Target, a transaldolase from unclassified Caldilineaceae (possibly one domain of it): MQEKGLVNKTRSKGRGPTIWLAGPPADLEEFMPLGIEGIVTNTVVLNQYAKQYGSVIALIEAYLEMTDKPVVMEIDGHSVEELLAVGKVFTDMSPQIILKIPCTLNGLKAFSILRQEGVETYCTTVFSLTQAAAVAQAGVDHILPFCDPVREMGGDPTRLIRECASMFRGWDDRPYIMAALVRSVETAYAAFRDGADELVTMWTVYRDMLDHPLTDHWNKVFLDEWVDMHSSGLLAGVPVEEHHS

Starting binder, a nanobody: QVQLVESGGGSVQAGGSLRLSCAASGSLSSFNAVGWFRQAPGKEREGVAALVIYDIGTYYADSVKGRFTVSLDNAKNTVYLQMNSLKPEDTALYYCAARLRSTDRYLDPGYYDYWGQGTQVTVSA

Predicted complex (target, then binder):
Amino acid sequence: MQEKGLVNKTRSKGRGPTIWLAGPPADLEEFMPLGIEGIVTNTVVLNQYAKQYGSVIALIEAYLEMTDKPVVMEIDGHSVEELLAVGKVFTDMSPQIILKIPCTLNGLKAFSILRQEGVETYCTTVFSLTQAAAVAQAGVDHILPFCDPVREMGGDPTRLIRECASMFRGWDDRPYIMAALVRSVETAYAAFRDGADELVTMWTVYRDMLDHPLTDHWNKVFLDEWVDMHSSGLLAGVPVEEHHS
Amino acid sequence: QVQLVESGGGSVQAGGSLRLSCAASGSLSSFNAVGWFRQAPGKEREGVAALVIYDIGTYYADSVKGRFTVSLDNAKNTVYLQMNSLKPEDTALYYCAARLRSTDRYLDPGYYDYWGQGTQVTVSA
């Protein structure tokens, strides 16, 4: 019990920000091998997809069958005692499960207890720098500033990311910053530019992050030359397949 | 190719309500968003409301905020536009549209890939 969260605190950060996906198992399976760090859920999405599986536990079991990567599970409750009891049900299912809890007073109390137990935690629904500061002092390992909901109110969707990155700079034991509710490629690049350590989005945004008209153009130029070399016999001895269109 | 079919248009007096439906021929899970657009005679097509499939997030034009609500019924592959407190200036041909690509500008018709035929809404004084 004491070692569960500690194993996940040292996830690799040496290559740059990590990318996490949200969505039902069927939508995510093909993307997980592409360097995706794990899965993040929220209760809106869980409520929607769990109906197809018969229960939330059955849906979580499907995620665990699909991948060995972490599964960040959002829970809720009316008291600290309920949060801890509910959380234990899910963390007992697998060491892959990491708890995500809303930014509330009960959440802060739960984070403090879970930190003393060495359990890794995520705090969701962060909208202000003072919230980020408070939950950091409660010992949370990851915070989730919401991005595109702020745009709905006319604000800068990644300003809080930038402010958190600045506030935490130079602190040894600060939370990681996960940009959340990233609904577009434009918000994704702004979150990375502004200092997010982690980003969670849906698979369609992730797919589109690889897309650019000039990439398409140059990929065609290069492929046309490759095909021409093959048809000219210049790739003799190289195992190429005959595909012309 | 997915097909989108709007329904629920009609005539109503100012202050009244209508609910528009946009039924998709297949799953909406492959789209980034579904939007509602409108075009009055002699005017350019304009964004009214949009719903993000990912998290059920919504966007509204300033002219309809507080009066219109967009929602999703995933089981029926249908997006709704509930229009309350209708005004004569809401009179237009209303279109449902879906987009595959993930970009901001949820109310810009230029970013939408699949379009319905439209349904007429007429609001009399």

The site was largely helical, with loops contributing target residues Leu181, Arg183, Ser184 and Met202. It combined nonpolar side chains (Val44, Val45, Trp203), acids (Asp27, Glu152, Glu186, Asp208) and bases (Arg151, Arg183, Arg207). All three of the nanobody's binding loops, the CDRs, reached it.

Every structure and binding effect here came from computation rather than measurement. Residues are numbered sequentially along each chain, not by an antibody scheme, and each mutant was made from the best design so far.

## Mutant 1: N32L

Binder Asn32, in CDR1, hydrogen-bonded to the backbone of target Arg183. With leucine there, predicted affinity decreased, and the mutation was dropped. The mutant could not be placed reliably on the target. Leucine's side chain cannot form hydrogen bonds, so it may have left a polar backbone group without a partner.

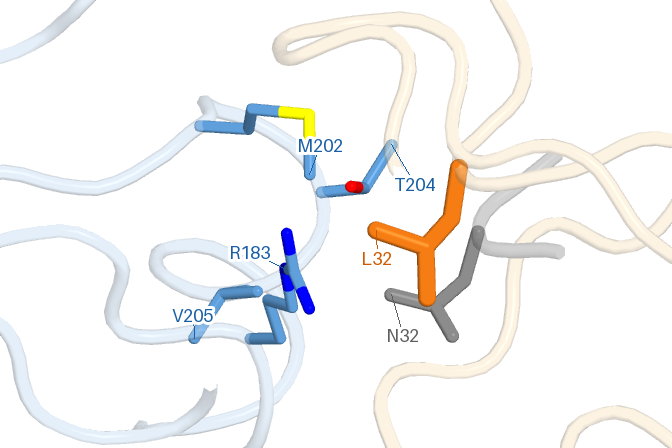
N32L beside target Arg183, Met202, Thr204 and Val205, with the old side chain gray, the new one orange and target residues blue. Dashes in these pictures mark polar contacts in a single prediction; the text follows the consensus of the predictions, so the two can differ.

## Mutant 2: S102G/T103G

In CDR3, Ser102 hydrogen-bonded to target Asp208 and the backbones of Val185 and Thr204, while binder Thr103 bonded to target Glu186. Predicted affinity was essentially unchanged, and the starting design stayed.

The glycines only grazed the target, and binder Asn32 and Tyr106 lost their bonds to target Arg183. However, binder Tyr59 gained a bond to target Glu152, and binder Arg101 settled against target Asp208. These gains may have offset the losses.

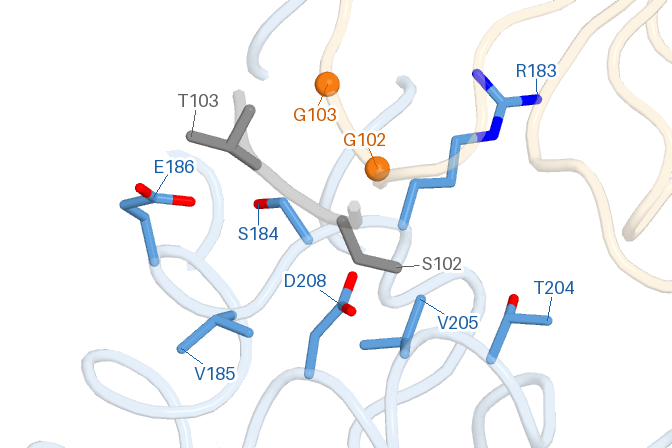
S102G/T103G with target Arg183, Ser184, Val185, Glu186 and Asp208.

## Mutant 3: S29V/D104R

Ser29, in CDR1, lightly touched target Asp27 and Trp203. Binder Asp104 formed a salt bridge with target Arg151, though it also lay near the like-charged Glu186. The mutant was inferior by the score and was discarded. No dependable pose emerged. An arginine facing target Arg151 could turn attraction into repulsion, but neither mutation was tested alone.

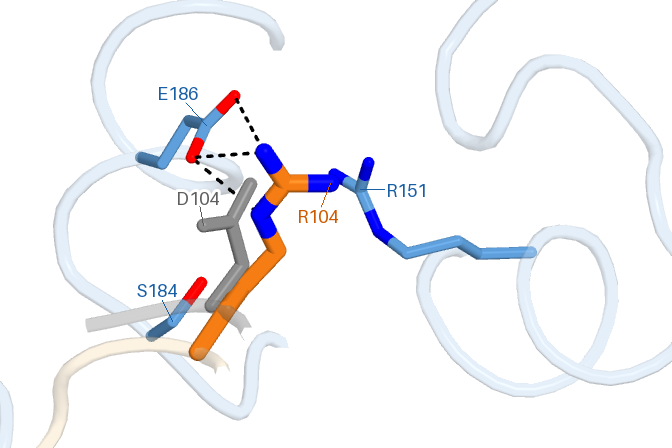
D104R near target Arg151, Ser184 and Glu186.

## Mutant 4: Y106F

Tyr106, in CDR3, hydrogen-bonded to the backbone of target Arg183. Removing its hydroxyl increased predicted affinity, making this the best design so far. Phe106 packed against the same arginine. Burying a hydroxyl means stripping away its water, and the old bond may not have repaid that cost.

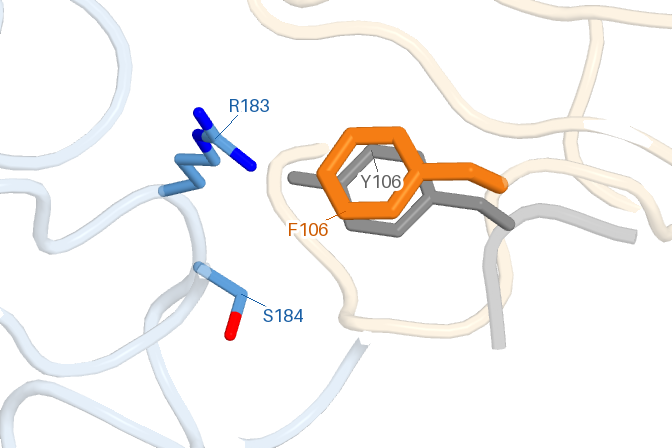
Y106F beside target Arg183 and Ser184.

## Mutant 5: I56L/R105K

Ile56, in CDR2, rested on target Val44 and Gln48, while binder Arg105 had no lasting target contact. The pair proved superior by the score, and both mutations were carried forward.

Leu56 kept the same partners, and Lys105 remained unengaged. Binder Asn74, in the framework, now packed on target Gln48, while binder Ser30 lost its packing on target Trp203. Leucine's different branching may have fitted better, but the credit belonged to the pair.

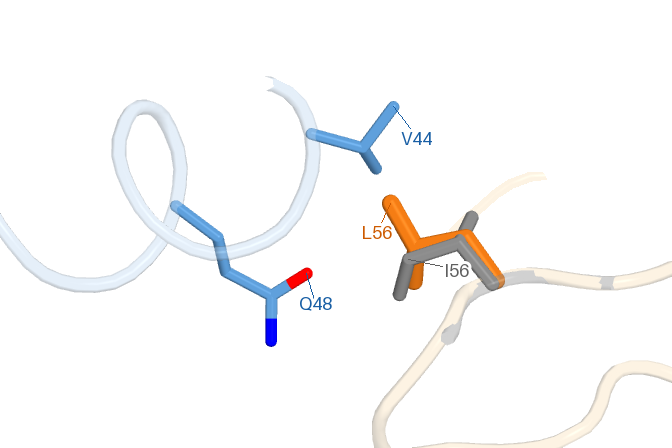
I56L against target Val44 and Gln48.

## Mutant 6: D55K/R99K

Asp55, in CDR2, packed against target Arg183 and formed a salt bridge with it. Arg99, in CDR3, made no consistent target contact. Predicted affinity fell sharply, and neither mutation was kept. The binding pose became uncertain. Losing the salt bridge was a plausible cause, although this mutant could not separate the two changes.

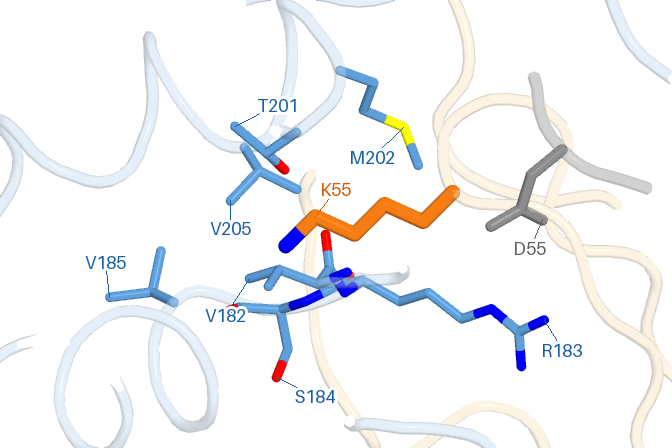
D55K overlaid on the earlier design's pose, near target Val182, Arg183 and Met202.

## Mutant 7: S29T/D55K

Here the same charge reversal, at the binder aspartate paired with target Arg183, accompanied a change at binder Ser29, which brushed target Asp27 and Trp203. By the score this mutant was far inferior, and it was set aside. It too lacked a reliable pose, which cast suspicion on the shared D55K.

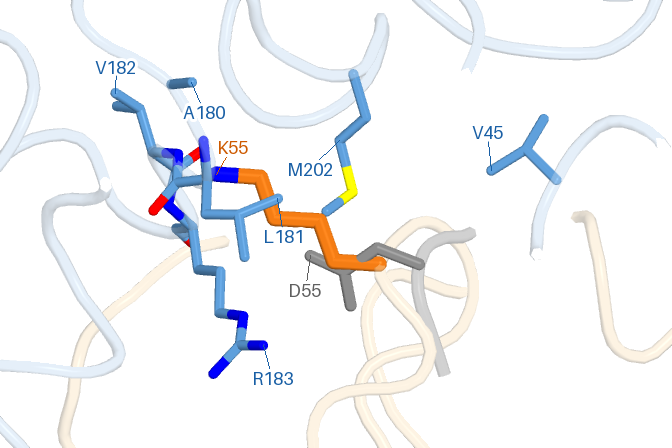
D55K overlaid on the earlier design's pose, near target Val45, Leu181 and Arg183.

## Mutant 8: D55K

This mutant replaced only binder Asp55, the salt-bridge partner of target Arg183. A large decrease in predicted affinity followed, so the aspartate stayed. Again the pose was unresolved. D55K alone was thus enough to harm this design, probably because it removed a charge pair and nothing compensated.

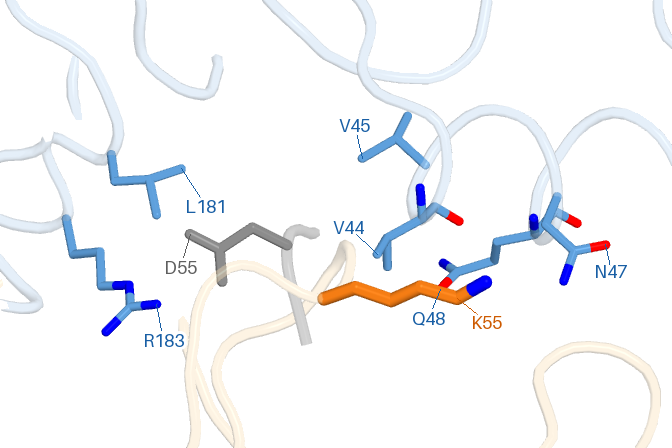
D55K overlaid on the earlier design's pose, near target Val44, Gln48 and Arg183.

## Mutant 9: V52T

Val52, in CDR2, packed on target Arg183 and Met202. Threonine made the design much inferior by the score and was rejected. Thr52 only skimmed the arginine, and binder Asn74 lost its packing on target Gln48. Since the two side chains are similar in shape, the likely problem was a hydroxyl where the target offered nonpolar surface.

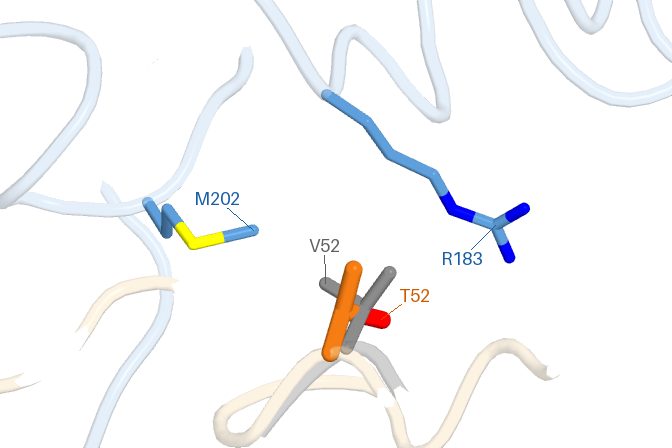
V52T beside target Arg183 and Met202.

## Mutant 10: D55K/L100I

Binder Asp55 still paired with target Arg183, and Leu100, in CDR3, hydrogen-bonded through its backbone to target Arg207. Predicted affinity decreased steeply, and the mutant was dropped. No trustworthy pose was found. Isoleucine retains the backbone groups, and D55K by itself could have accounted for the result.

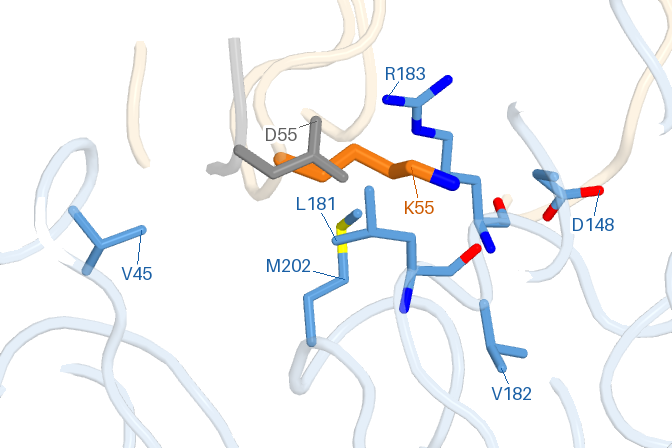
D55K overlaid on the earlier design's pose, near target Asp148, Leu181 and Arg183.

## Mutant 11: D55K/T58I

The replacement of binder Asp55, bridged to target Arg183, now came with a CDR2 mutation at Thr58, which grazed target Glu152. Predicted affinity increased, and this became the best design so far.

Lys55 packed on target Gln48, away from the arginine. Binder Tyr54 gained a backbone hydrogen bond to that glutamine, while binder Asn74 stopped packing on it. Binder Ile53 packed on target Met202, and binder Asn32 bonded to target Thr204.

Comparison with D55K alone showed that T58I made the lysine acceptable. Yet Ile58 still only grazed target Glu152, so its contacts did not explain how. It may have favored a different CDR2 arrangement that no longer needed the salt bridge.

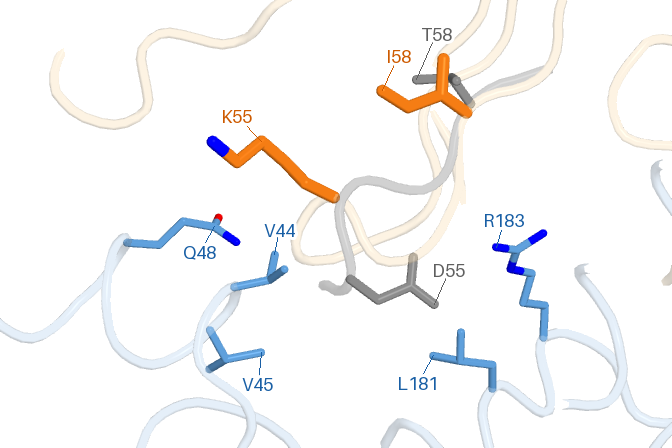
D55K/T58I with target Val44, Val45, Gln48, Leu181 and Arg183.

## Mutant 12: S30R/G57T

Ser30, in CDR1, made slight contact with target Trp203, as did Gly57, in CDR2, with target Arg183. The mutant was markedly inferior by the score and was not kept. Its placement was uncertain. Both mutations added bulk, and threonine restricts a backbone more than glycine does, so either could have disturbed the fit.

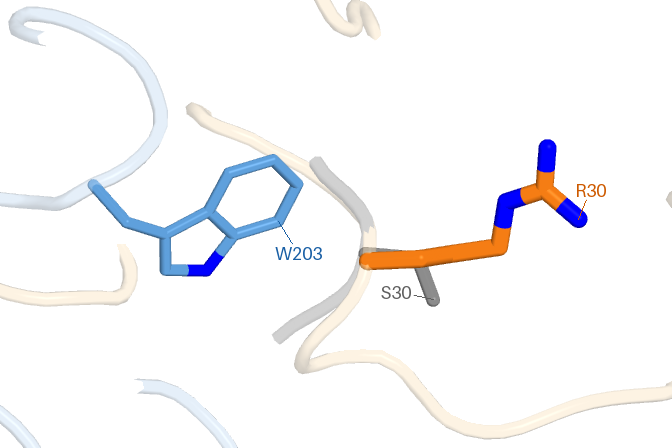
S30R overlaid on the earlier design's pose, beside target Trp203.

## Mutant 13: R99K

Binder Arg99 had no persistent partner on the target, and lysine preserved its charge. Predicted affinity dropped greatly, so arginine was retained. The mutant had no reliable pose, and target contacts offered no explanation. The arginine may have supported the shape of CDR3 from within the nanobody.

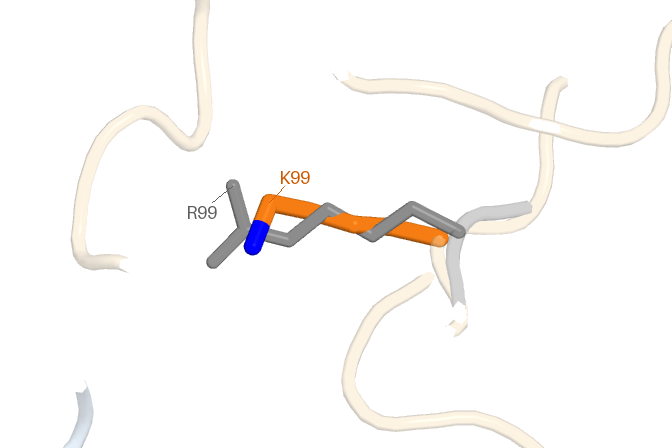
R99K overlaid on the earlier design's pose, with no target residue near enough to draw.

## Mutant 14: S29L/L100G

By now binder Ser29 hydrogen-bonded to target Asp27, and the backbone of binder Leu100 still bonded to target Arg207. This pair scored as far inferior and was discarded. No clear binding mode remained. Leucine could not replace the serine's bond, and glycine may have loosened CDR3, but their shares were unknown.

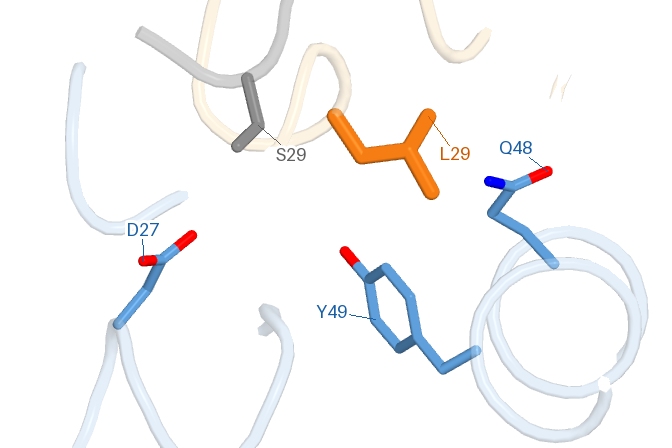
S29L near target Asp27, Gln48 and Tyr49.

## Mutant 15: S29N/L56Q

Binder Ser29 bonded to target Asp27. Binder Leu56 now lay against target Val44, Val45, Leu181 and Met202, with a backbone hydrogen bond to target Arg183. The decrease in predicted affinity was large, and both mutations were dropped. The pose was again doubtful. A polar glutamine probably suited that hydrophobic patch poorly, though Asn29 may also have contributed.

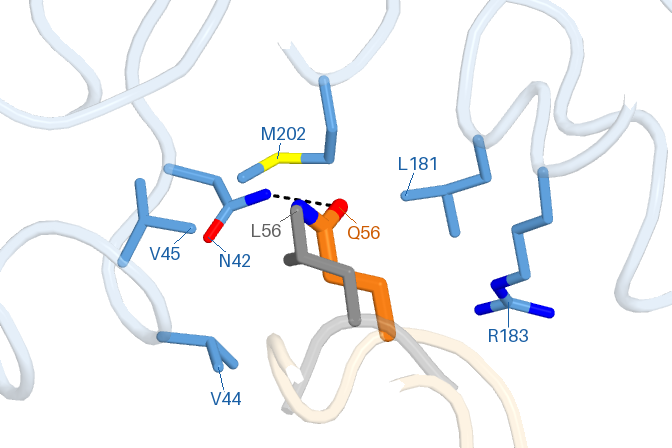
L56Q among target Val44, Val45, Leu181, Arg183 and Met202.

## Mutant 16: S29T/L100I

These mutations altered binder Ser29, bonded to target Asp27, and binder Leu100, whose backbone bonded to target Arg207. Predicted affinity stayed about level, and the best design so far stood.

Ile100 kept the backbone bond, while Thr29 only brushed target Asp27, Tyr49 and Trp203. Binder Val52 lost its packing on target Arg183, and binder Ser102 lost some contact with target Val205 and Asp208. Such conservative swaps were apparently tolerable, and the serine's bond was not essential.

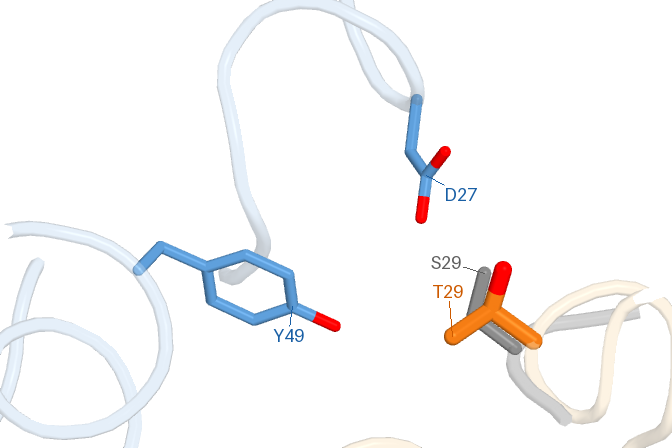
S29T beside target Asp27 and Tyr49.

## The resulting design and its site

The best design overall was mutant 11, carrying D55K/I56L/T58I/R105K/Y106F. It was far superior to the start by the score, with a moderately confident predicted interface.

Final sequence: QVQLVESGGGSVQAGGSLRLSCAASGSLSSFNAVGWFRQAPGKEREGVAALVIYKLGIYYADSVKGRFTVSLDNAKNTVYLQMNSLKPEDTALYYCAARLRSTDKFLDPGYYDYWGQGTQVTVSA

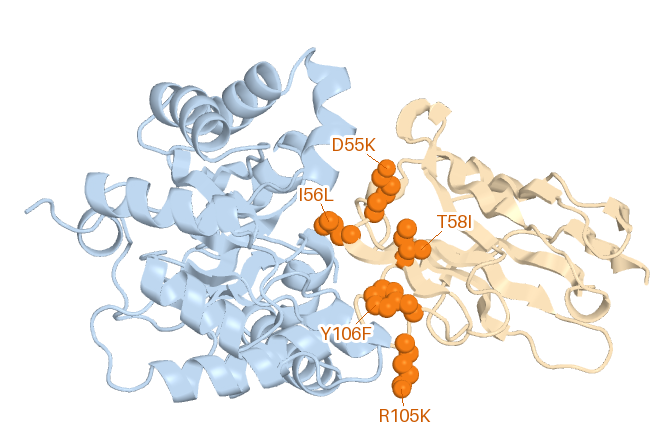
The final complex, with the target pale blue, the binder pale orange and side chains that differ from the start as orange spheres.

The predictions favored nonpolar packing around target Arg183, with valine at binder position 52 and phenylalanine at 106, while binder Tyr59 supplied a hydrogen bond. In the final model, binder Leu56 covered the hydrophobic patch of target Val44, Val45, Leu181 and Met202. Binder Ile53 packed on target Met202 and Trp203, and binder Tyr54 reached target Pro24, Asp27 and Tyr49, though neither was varied.

Among polar residues, the predictions favored keeping binder Asn32, Arg99 and, less certainly, Asp104 opposite target Arg151. Binder Ser102 and Thr103 were richly hydrogen-bonded but could be replaced together at little predicted cost.

They disfavored threonine at binder position 52, leucine at 32 and lysine at 99. Evidence from paired mutations also cautioned against a polar side chain at 56, larger residues at 29, 30 or 57, and glycine at 100. At binder position 55, they favored either aspartate paired with target Arg183 or, better, lysine against target Gln48, but the lysine only when Ile58 accompanied it.